Mutating a nanobody against a CsoR family regulator

The target was a CsoR family transcriptional regulator from Bacillota. None of these nanobodies was made or assayed, so all structures and binding effects are predictions.

Target sequence, possibly a single domain: MNSEKQVHSHVHDQEQAHSHVHTHEQTQAVLNRMSRAIGHMEAVKRMVEDNRDCSEVLIQIAAVRSAINNIGKLILEDHISHCIVDAVEHGDSQALEDLKNAIEQFVK

Starting nanobody: QLQLVESGGGLVQAGGSLRLSCTASGSLFMMGWFRQGPGKEREFVAVIFIRYGLTYYVDSVKGRFTISRDNAKNTLYLQMNSLKSEDTAVYYCAAVDEDNLGATYWGKGTRVTVSS

This is the structural model for those sequences.
């Protein structure tokens, strides 16, 4: 819910008007998903401590893995949205190489 | 020197559809669509990372716009459905060379006007 209009270095000074609501909202959405994944993994740890059925635990591990993958997807989408215009407009080979490397790490 | 040729812009009523096209040959890392509305900065709309087949969209067009590429025709498409007045902009095709990521190319733009 915090709509503080935070402009990061990915957004140039001249773009202040259209970026004033996005960055904080996106960050909070990622943090909320991280908190849920952490809480879920803590619950799975307790299932192991309590000798819960192995197949039941593995189902929960798979769910946590999926939640972590979705967090990574959101972070990558945010990175693309904020950086790609400037990187393409200026032919910034380093920024584009960094983006390529991030994509390759995420998709294997 | 890579040349990008855009087409498909025009005037359309809200709720309508358009399909934009962009031809670009060569070994490309990405192609994408960007737009600039009246009095606004150019913004990202959609991108496809060609080797990986990955696509990403700005939130305001998700579910309404689809980016795709026909590799045999070297043609990038943007299918725009359920158009809104805020989609009014000049739409630009862009591409980045696969082997030289600093080599970036832009089209001249095609105008899309969505009337209510």
């Amino acid at each position: 819910m915090n709509s503080e209009k935070q402009v990061h270095s990915h957004v140039h000074d001249q773009e202040q008007a259209h970026s004033h609501v996005h960055t904080h909202e996106q960050t909070q959405a990622v943090l909320n998903r991280m908190s849920r994944a952490i809480g879920h993994m803590e619950a799975v740890k307790r299932m192991v401590e309590d000798n819960r059925d192995c197949s039941e635990v593995l189902i929960q591990i798979a769910a946590v893995r999926s939640a972590i993958n979705n967090i990574g997807k959101l972070i990558l989408e945010d990175h693309i949205s904020h950086c790609i215009v400037d990187a393409v407009e200026h032919g910034d080979s380093q920024a584009l190489e960094d983006l390529k490397n991030a994509i390759e790490q995420f998709v294997k | 020197q890579l040349q990008l040729v855009e087409s498909g812009g025009g005037l359309v009523q809200a709720g309508g559809s358009l399909r934009l096209s962009c031809t670009a040959s060569g070994s490309l890392f990405m192609m994408g669509w960007f737009r600039q509305g009246p009095g606004k900065e150019r913004e990202f709309v959609a991108v496809i990372f060609i080797r990986y087949g990955l696509t990403y969209y700005v939130d305001s067009v998700k579910g309404r716009f689809t980016i795709s590429r026909d590799n045999a025709k070297n043609t990038l498409y943007l299918q725009m459905n359920s158009l809104k007045s805020e989609d009014t902009a000049v739409y630009y095709c862009a591409a980045v060379d696969e082997d030289n990521l600093g080599a970036t190319y832009w089209g001249k733009g095609t105008r899309v006007t969505v009337s209510s």

Numbering runs sequentially along each chain and follows no antibody scheme. The starting design lay across a helical surface of the target. Binder Phe34, Phe44, Val47 and Phe49 covered a hydrophobic patch that included target Ile80, Ile84, Val85 and Ile103, while binder Met30, Val96, Thr104 and Trp106 gathered around target Val88. Binder Arg42, Arg51 and Lys62 formed salt bridges with target Glu89, Glu104 and Glu77, respectively. This design was the first baseline, meaning the best design so far, from which each mutant was derived and against which it was judged.

The first mutant was Met30Phe + Gly102Ala + Thr104Ser. Met30 and Thr104 had rested on target Val88, the threonine also hydrogen bonding to its backbone, while Gly102 grazed target Gly91 and Ser93. Computed binding went down. Phe30 reached target Ile84 as well as Val88, but Ser104 lost the hydrogen bond and most of the packing. Threonine's methyl group may have helped hold its hydroxyl in place.

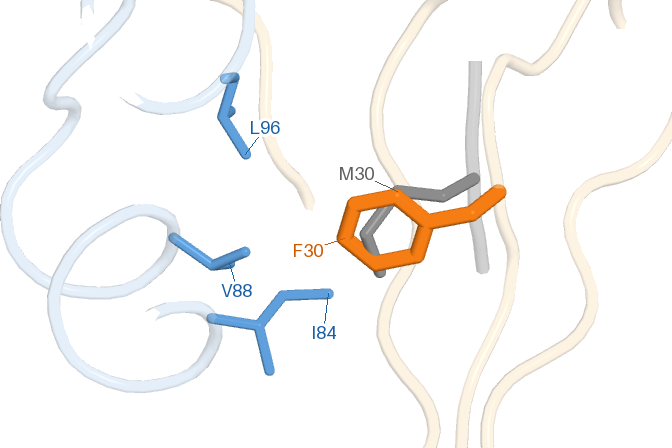
Met30Phe, with the old side chain in gray, the new one in orange, and target Ile84, Val88 and Leu96 in blue. Only one of the repeated predictions is pictured each time, with dashes for its possible hydrogen bonds; the text counts only contacts that most of the models share.

Val47Tyr + Tyr56Val + Gly102Ser changed a valine on target Ile84, a tyrosine spanning target Leu76, Glu77 and Ile80, and the same peripheral glycine. The predicted effect was negative. Tyr47 found no new partner, Val56 kept only Ile80, and binder Thr104 lost its hydrogen bond. Valine was probably too short to cover that stretch of helix.

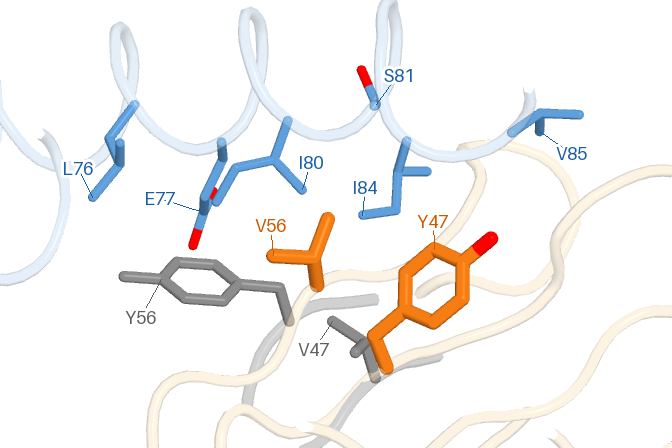
Tyr56Val and Val47Tyr beside target Leu76, Glu77, Ile80 and Ile84.

In Phe49Val + Glu98Asp, the old ring had contacted target Ile80, Leu99 and Ile103, and the glutamate had brushed target Lys100. By the model, this mutant was less likely to bind. Asp98 gained a salt bridge and a backbone hydrogen bond to Lys100, but Val49 held only Ile103, and binder Met30, Phe34 and Phe44 each lost packing. The polar gains apparently did not repay the looser hydrophobic fit.

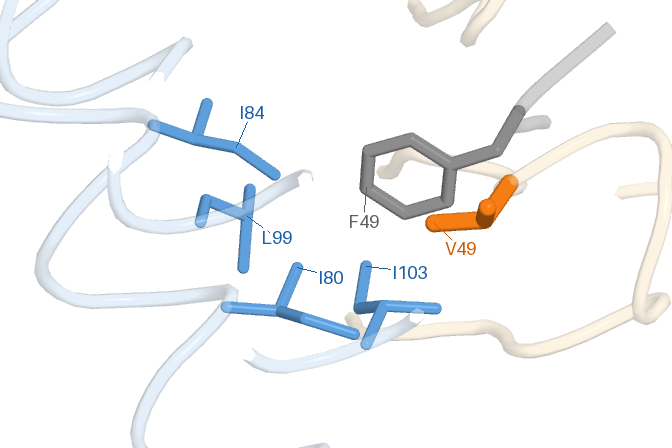
Phe49Val among target Ile80, Ile84, Leu99 and Ile103.

Next came Leu54Ile + Asp99Ser + Thr104Asp. Leu54 had skimmed target Ile103 and Val107, Asp99 had no steady partner, and Thr104 held target Val88. The mutations were expected to reduce affinity. Ile54 remained marginal and Ser99 unengaged, while Asp104 lost the hydrogen bond and hardly reached Val88. A carboxylate probably sat poorly beside that nonpolar side chain.

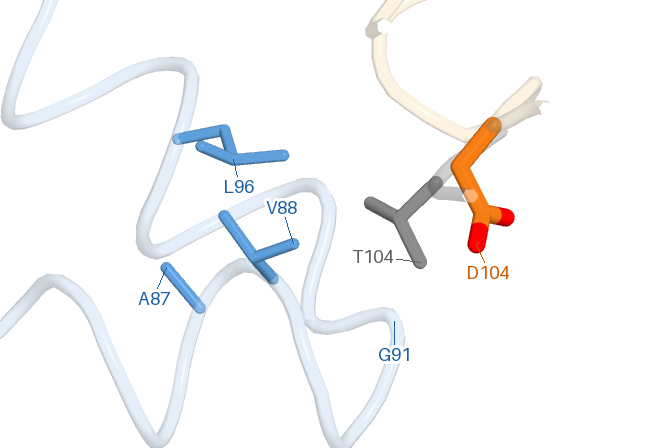
Thr104Asp near target Ala87, Val88, Gly91 and Leu96.

Phe29Ile + Val96Met + Leu101Met replaced residues lying, respectively, on target Lys100, on Val88 and Leu96, and on Leu96, Glu97 and Lys100. Computed binding fell sharply. The model found no reliable placement, leaving no contacts to interpret. All the replacements were hydrophobic, which suggested that shape mattered here too.

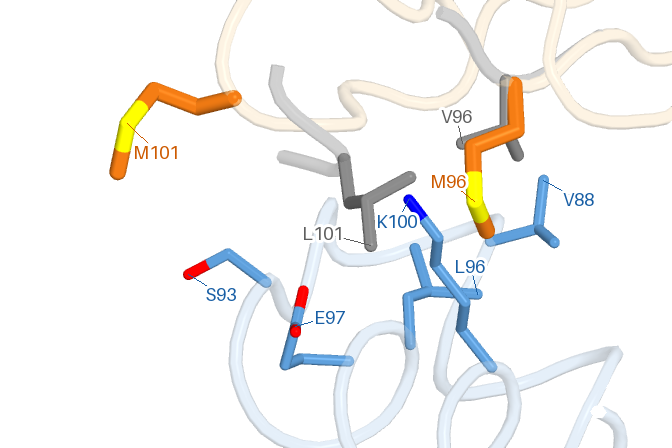
Leu101Met and Val96Met laid onto the baseline pose, near target Val88, Leu96, Glu97 and Lys100.

Phe29Tyr + Tyr56Lys + Glu98Asp altered two neighbors of target Lys100 and the ring over target Leu76, Glu77 and Ile80. The predicted effect was strongly negative. The pose was uncertain, so nothing established that the new lysine paired with Glu77, and the cause stayed unresolved.

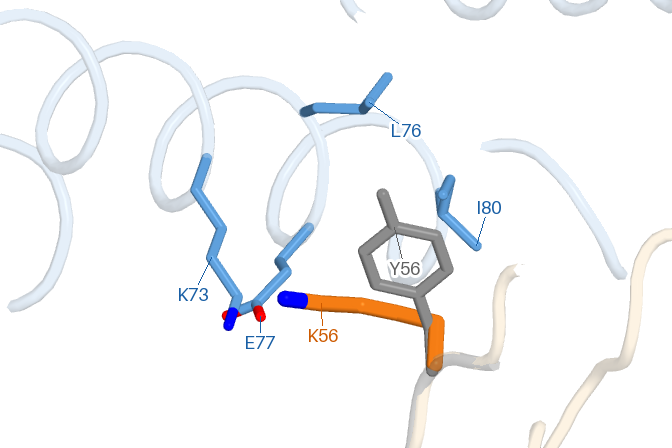
Tyr56Lys laid onto the baseline pose, beside target Lys73, Leu76, Glu77 and Ile80.

Phe49Val + Tyr56Leu + Gly102Ser removed two rings that shared target Ile80 and changed the glycine near target Gly91 and Ser93. Computed binding went up, and all three mutations entered the baseline. Leu56 kept the tyrosine's partners and added target Lys73, while binder Thr55 and Tyr57 gained backbone hydrogen bonds to target Lys73 and Glu77. Val49 touched only target Ile103, and Ser102 stayed peripheral. Binder Met30 left target Val88, and binder Tyr52 lost its hydrogen bond to target Glu104. Leucine may have let its strand settle closer to the helix, although its contribution was not isolated.

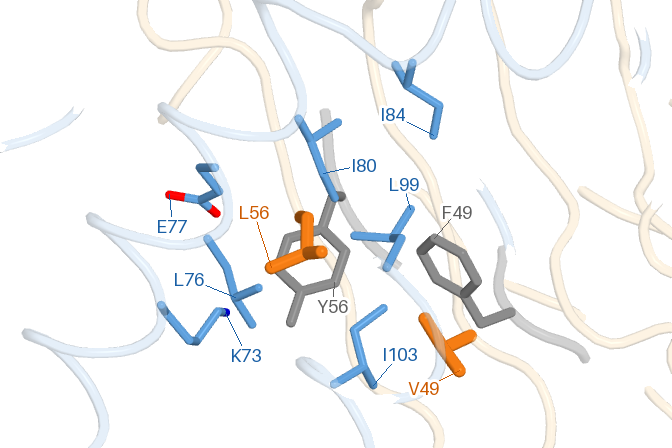
Tyr56Leu and Phe49Val with target Lys73, Leu76, Glu77, Ile80 and Ile103.

Leu101Met + Thr104Trp exchanged the leucine on target Leu96, Glu97 and Lys100 and the threonine bonded to target Val88. The model rated this mutant much less likely to bind. Met101 kept the same partners, but Trp104 lay on target Ile84 in a shifted pose, and the salt bridge from binder Arg42 to target Glu89 was gone. Losing the hold around Val88 and Glu89 was a plausible cause.

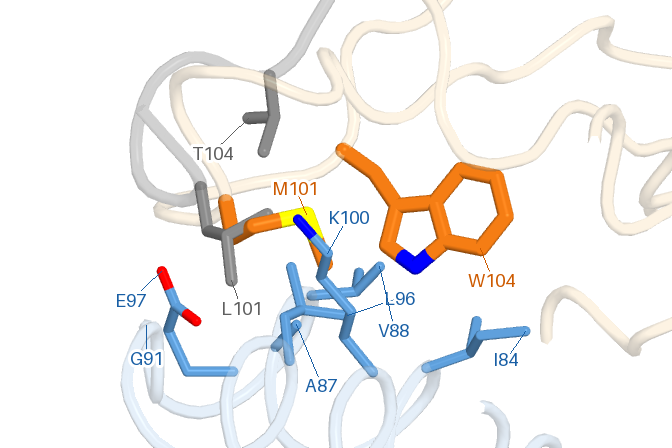
Leu101Met and Thr104Trp with target Ile84, Val88, Leu96, Glu97 and Lys100.

Leu56Tyr + Ser102Gly + Thr104Gly restored two starting residues and removed the side chain on target Val88. Leu56 had covered target Lys73, Leu76, Glu77 and Ile80, while Ser102 made only glancing contact. A large drop in affinity was predicted, and no dependable pose emerged. Two nearby glycines might have made the loop too flexible.

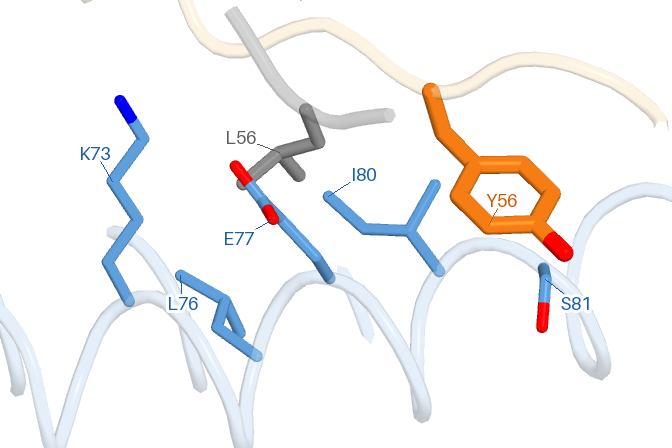
Leu56Tyr beside target Lys73, Leu76, Glu77, Ile80 and Ser81.

In Phe29Ile + Leu56Lys + Ser102Lys, the ring on target Lys100 became aliphatic, and lysines replaced the leucine by target Lys73 and the serine near target Ser93. Computed binding went far down. The nanobody could not be placed with confidence, so repulsion between Lys56 and target Lys73 remained a guess.

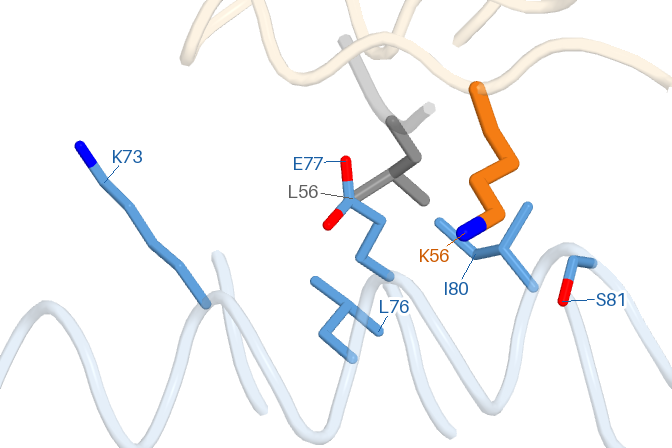
Leu56Lys near target Lys73, Leu76, Glu77 and Ile80.

Leu56Ile + Thr104Asp changed the residues on the target's Lys73 to Ile80 stretch and on its Val88. The pair was expected to reduce affinity greatly. Ile56 retained only target Glu77, and Asp104 had no stable partner. Binder Thr55 lost its hydrogen bond and binder Arg42 its salt bridge. Like valine earlier, isoleucine branches next to the backbone, which may have hindered a close approach.

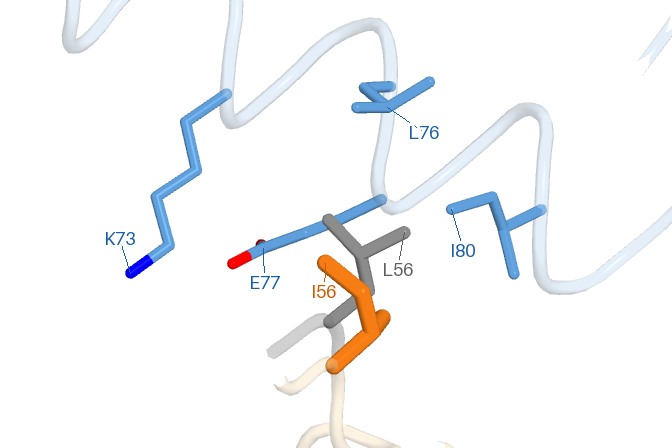
Leu56Ile against target Lys73, Leu76, Glu77 and Ile80.

Phe29Trp + Leu54Ile + Leu101His followed. In this baseline Phe29 touched target Lys100, Leu54 leaned on target Lys73, and Leu101 covered target Leu96, Glu97 and Lys100. The predicted effect was large and negative. The pose moved, with Trp29 spreading onto target Leu96 and Leu99, His101 lying on target Ser93 and Glu97, and Ile54 only brushing target Leu76. The larger ring seemingly could not offset the lost hold on Lys73 and the reduced packing of binder Phe44.

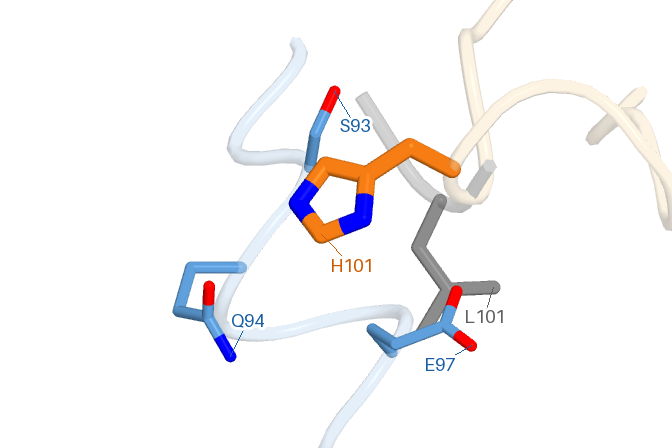
Leu101His near target Ser93, Gln94 and Glu97, with the old binder laid onto the new pose.

Met30Gly + Leu54Ile + Leu56Tyr removed a methionine that now sat on target Ile84 and replaced both leucines touching target Lys73. Binding became far less likely, by the model. The nanobody shifted, Gly30 made no lasting contact, Ile54 made only faint ones, and Tyr56 lay on target Glu77, Ile80 and Ser81. Binder Phe44 and Val49 lost their hydrophobic partners, which probably contributed to the decline.

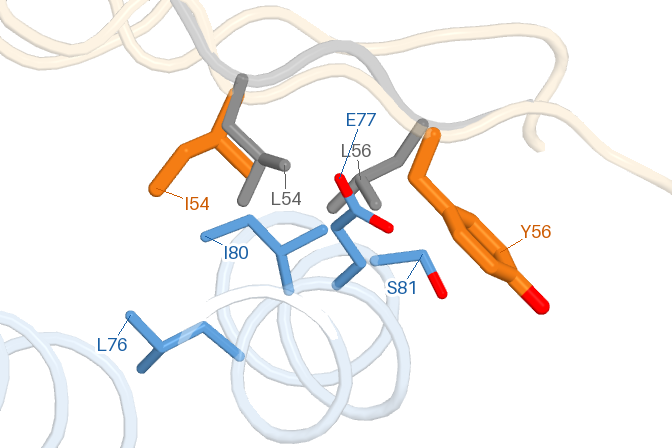
Leu56Tyr and Leu54Ile by target Leu76, Glu77, Ile80 and Ser81, with the old binder laid onto the new pose.

Met30Trp + Glu98Gln + Leu101Glu enlarged the residue on target Ile84, neutralized the one grazing target Lys100, and charged the one on target Leu96, Glu97 and Lys100. Computed binding dropped steeply, with no trustworthy pose to inspect. Glutamate could have been ill suited to a site bordered by Leu96 and acidic Glu97.

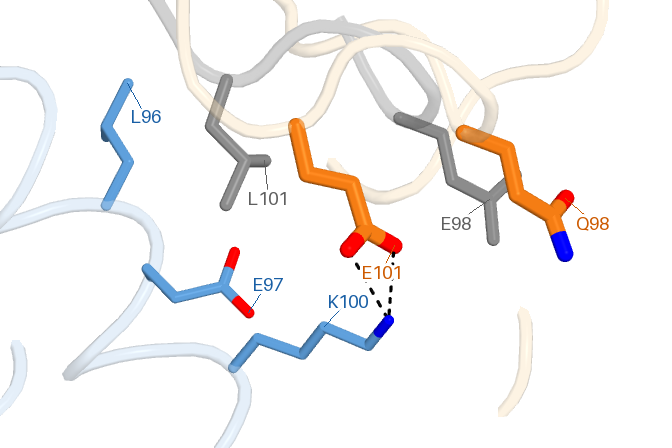
Leu101Glu and Glu98Gln beside target Leu96, Glu97 and Lys100.

Leu54Trp + Leu101Asn replaced one leucine on target Lys73 and another on target Leu96, Glu97 and Lys100. Affinity was expected to fall substantially. Trp54 reached target Leu76, Ile80, Ile103 and Val107, but Asn101 scarcely met the target, and the polar links from binder Arg42 and Thr55 disappeared. The new packing apparently could not replace the contacts given up.

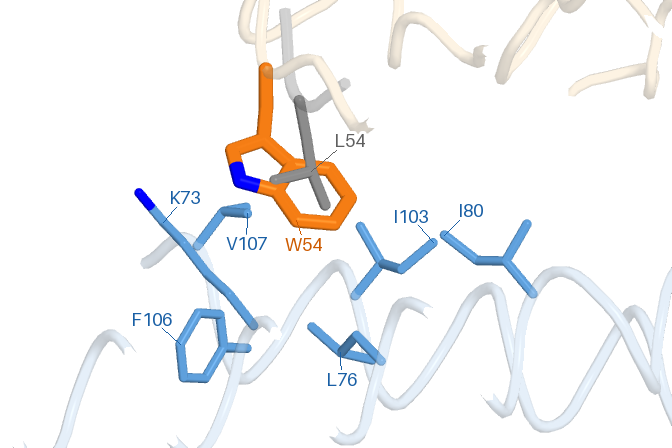
Leu54Trp among target Lys73, Leu76, Ile80, Ile103 and Val107.

In Met30Ile + Leu54Trp + Thr55Ala, the methionine had touched target Ile84, while the other two engaged target Lys73, Thr55 through a backbone hydrogen bond. The predicted effect was heavily negative. Ile30 contacted target Ile84 and Val88, Trp54 lay on target Leu76 and Val107, and Ala55 had no steady partner. The strand may have lifted away from Lys73.

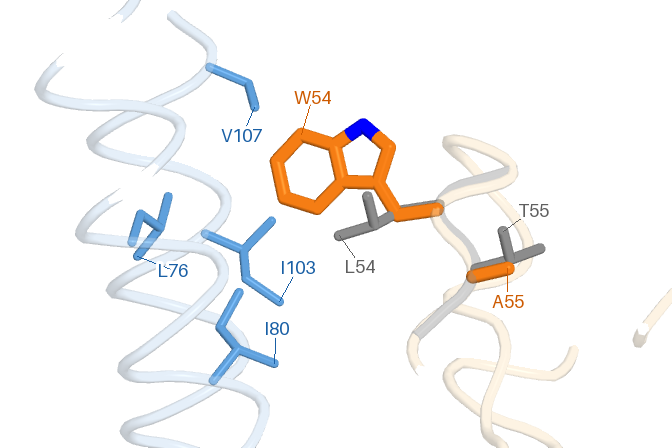
Leu54Trp and Thr55Ala near target Leu76, Ile80, Ile103 and Val107, with the old binder laid onto the new pose.

Leu56Lys + Thr104Tyr again changed the leucine along target Lys73 to Ile80 and the threonine on target Val88. Computed binding was about level, and the baseline was kept. In a shifted pose, Lys56 formed a salt bridge with target Asp78 and touched Ile80 and Ser81, while Tyr104 lay on target Ala87 and Val88. This different arrangement seemed to compensate for the contacts it lost.

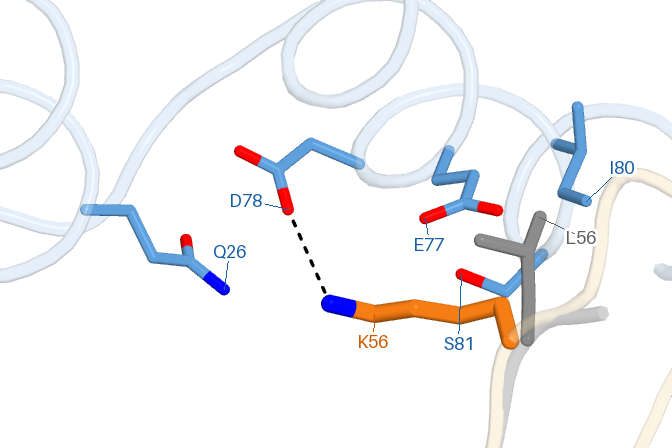
Leu56Lys with target Glu77, Asp78, Ile80 and Ser81, with the old binder laid onto the new pose.

Leu56Phe + Ser102Gly replaced the leucine on target Lys73, Leu76, Glu77 and Ile80 and the serine skimming target Gly91 and Ser93. The pair was expected to enhance affinity and was carried into the baseline. Both positions kept the same partners, so the contacts alone did not explain the gain. A flat ring without tyrosine's hydroxyl may have fitted the helix more fully, though the glycine could also have contributed.

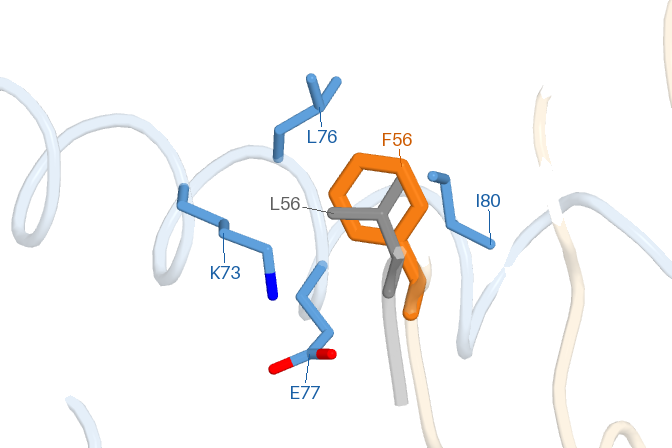
Leu56Phe against target Lys73, Leu76, Glu77 and Ile80.

Tyr52Phe + Phe56Trp + Leu101Gln altered the tyrosine on target Ile103, Glu104 and Val107, the ring along target Lys73 to Ile80, and the leucine on target Leu96, Glu97 and Lys100. The model made binding much less likely and gave no reliable pose. Excess bulk at binder position 56 or polarity at 101 could have been responsible.

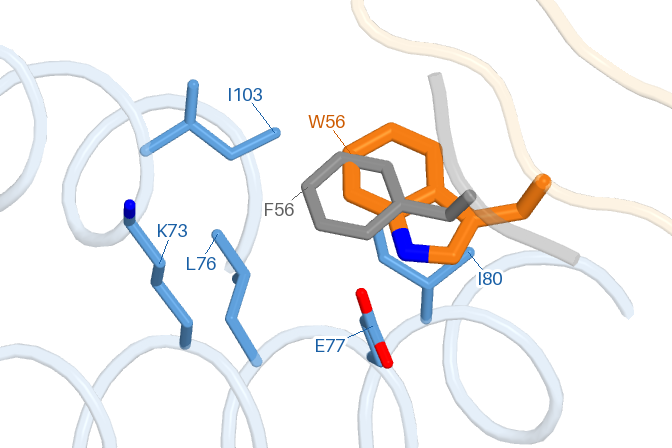
Phe56Trp beside target Lys73, Leu76, Glu77, Ile80 and Ile103.

The best design overall was the baseline reached with Leu56Phe + Ser102Gly. It differed from the start only by Phe49Val + Tyr56Phe, yet its computed binding was far higher, and its interface was predicted with confidence.

Final nanobody: QLQLVESGGGLVQAGGSLRLSCTASGSLFMMGWFRQGPGKEREFVAVIVIRYGLTFYVDSVKGRFTISRDNAKNTLYLQMNSLKSEDTAVYYCAAVDEDNLGATYWGKGTRVTVSS

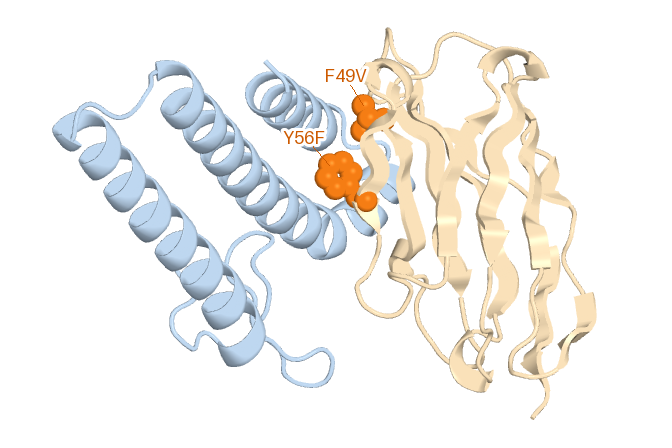
The final complex, with the target in pale blue, the binder in pale orange, and the Phe49Val and Tyr56Phe side chains as orange spheres.

Taken together, the predictions favored a closely fitted hydrophobic face supported by polar links. At binder position 56 they favored phenylalanine or leucine across target Lys73, Leu76, Glu77 and Ile80, with binder Leu54 alongside and backbone hydrogen bonds from binder Thr55 and Tyr57. Binder Met30, Phe34 and Phe44 covered the target's Ile80, Ile84 and Val85 patch, and binder Val49 and Tyr52 met target Ile103. The small residue at 49 depended on context, since it also appeared in a mutant with lower computed binding.

Elsewhere the predictions favored keeping binder Phe29, Val96 and Leu101 as nonpolar cover for the target's Leu96 to Lys100 stretch, binder Thr104 and Trp106 on target Val88, and positive binder residues at 42 and 62 opposite target Glu89 and Glu77. Every mutant that replaced Phe29, Met30, Leu54 or Leu101 had a negative predicted effect, as did those with valine, isoleucine or tryptophan at 56. Lysine at 56 and replacement of Thr104 broke even only as Leu56Lys + Thr104Tyr, in another pose. Because mutations always came in groups, these cautions remained inferences. In general, the predictions argued against adding bulk or charge at the expense of existing packing and backbone hydrogen bonds.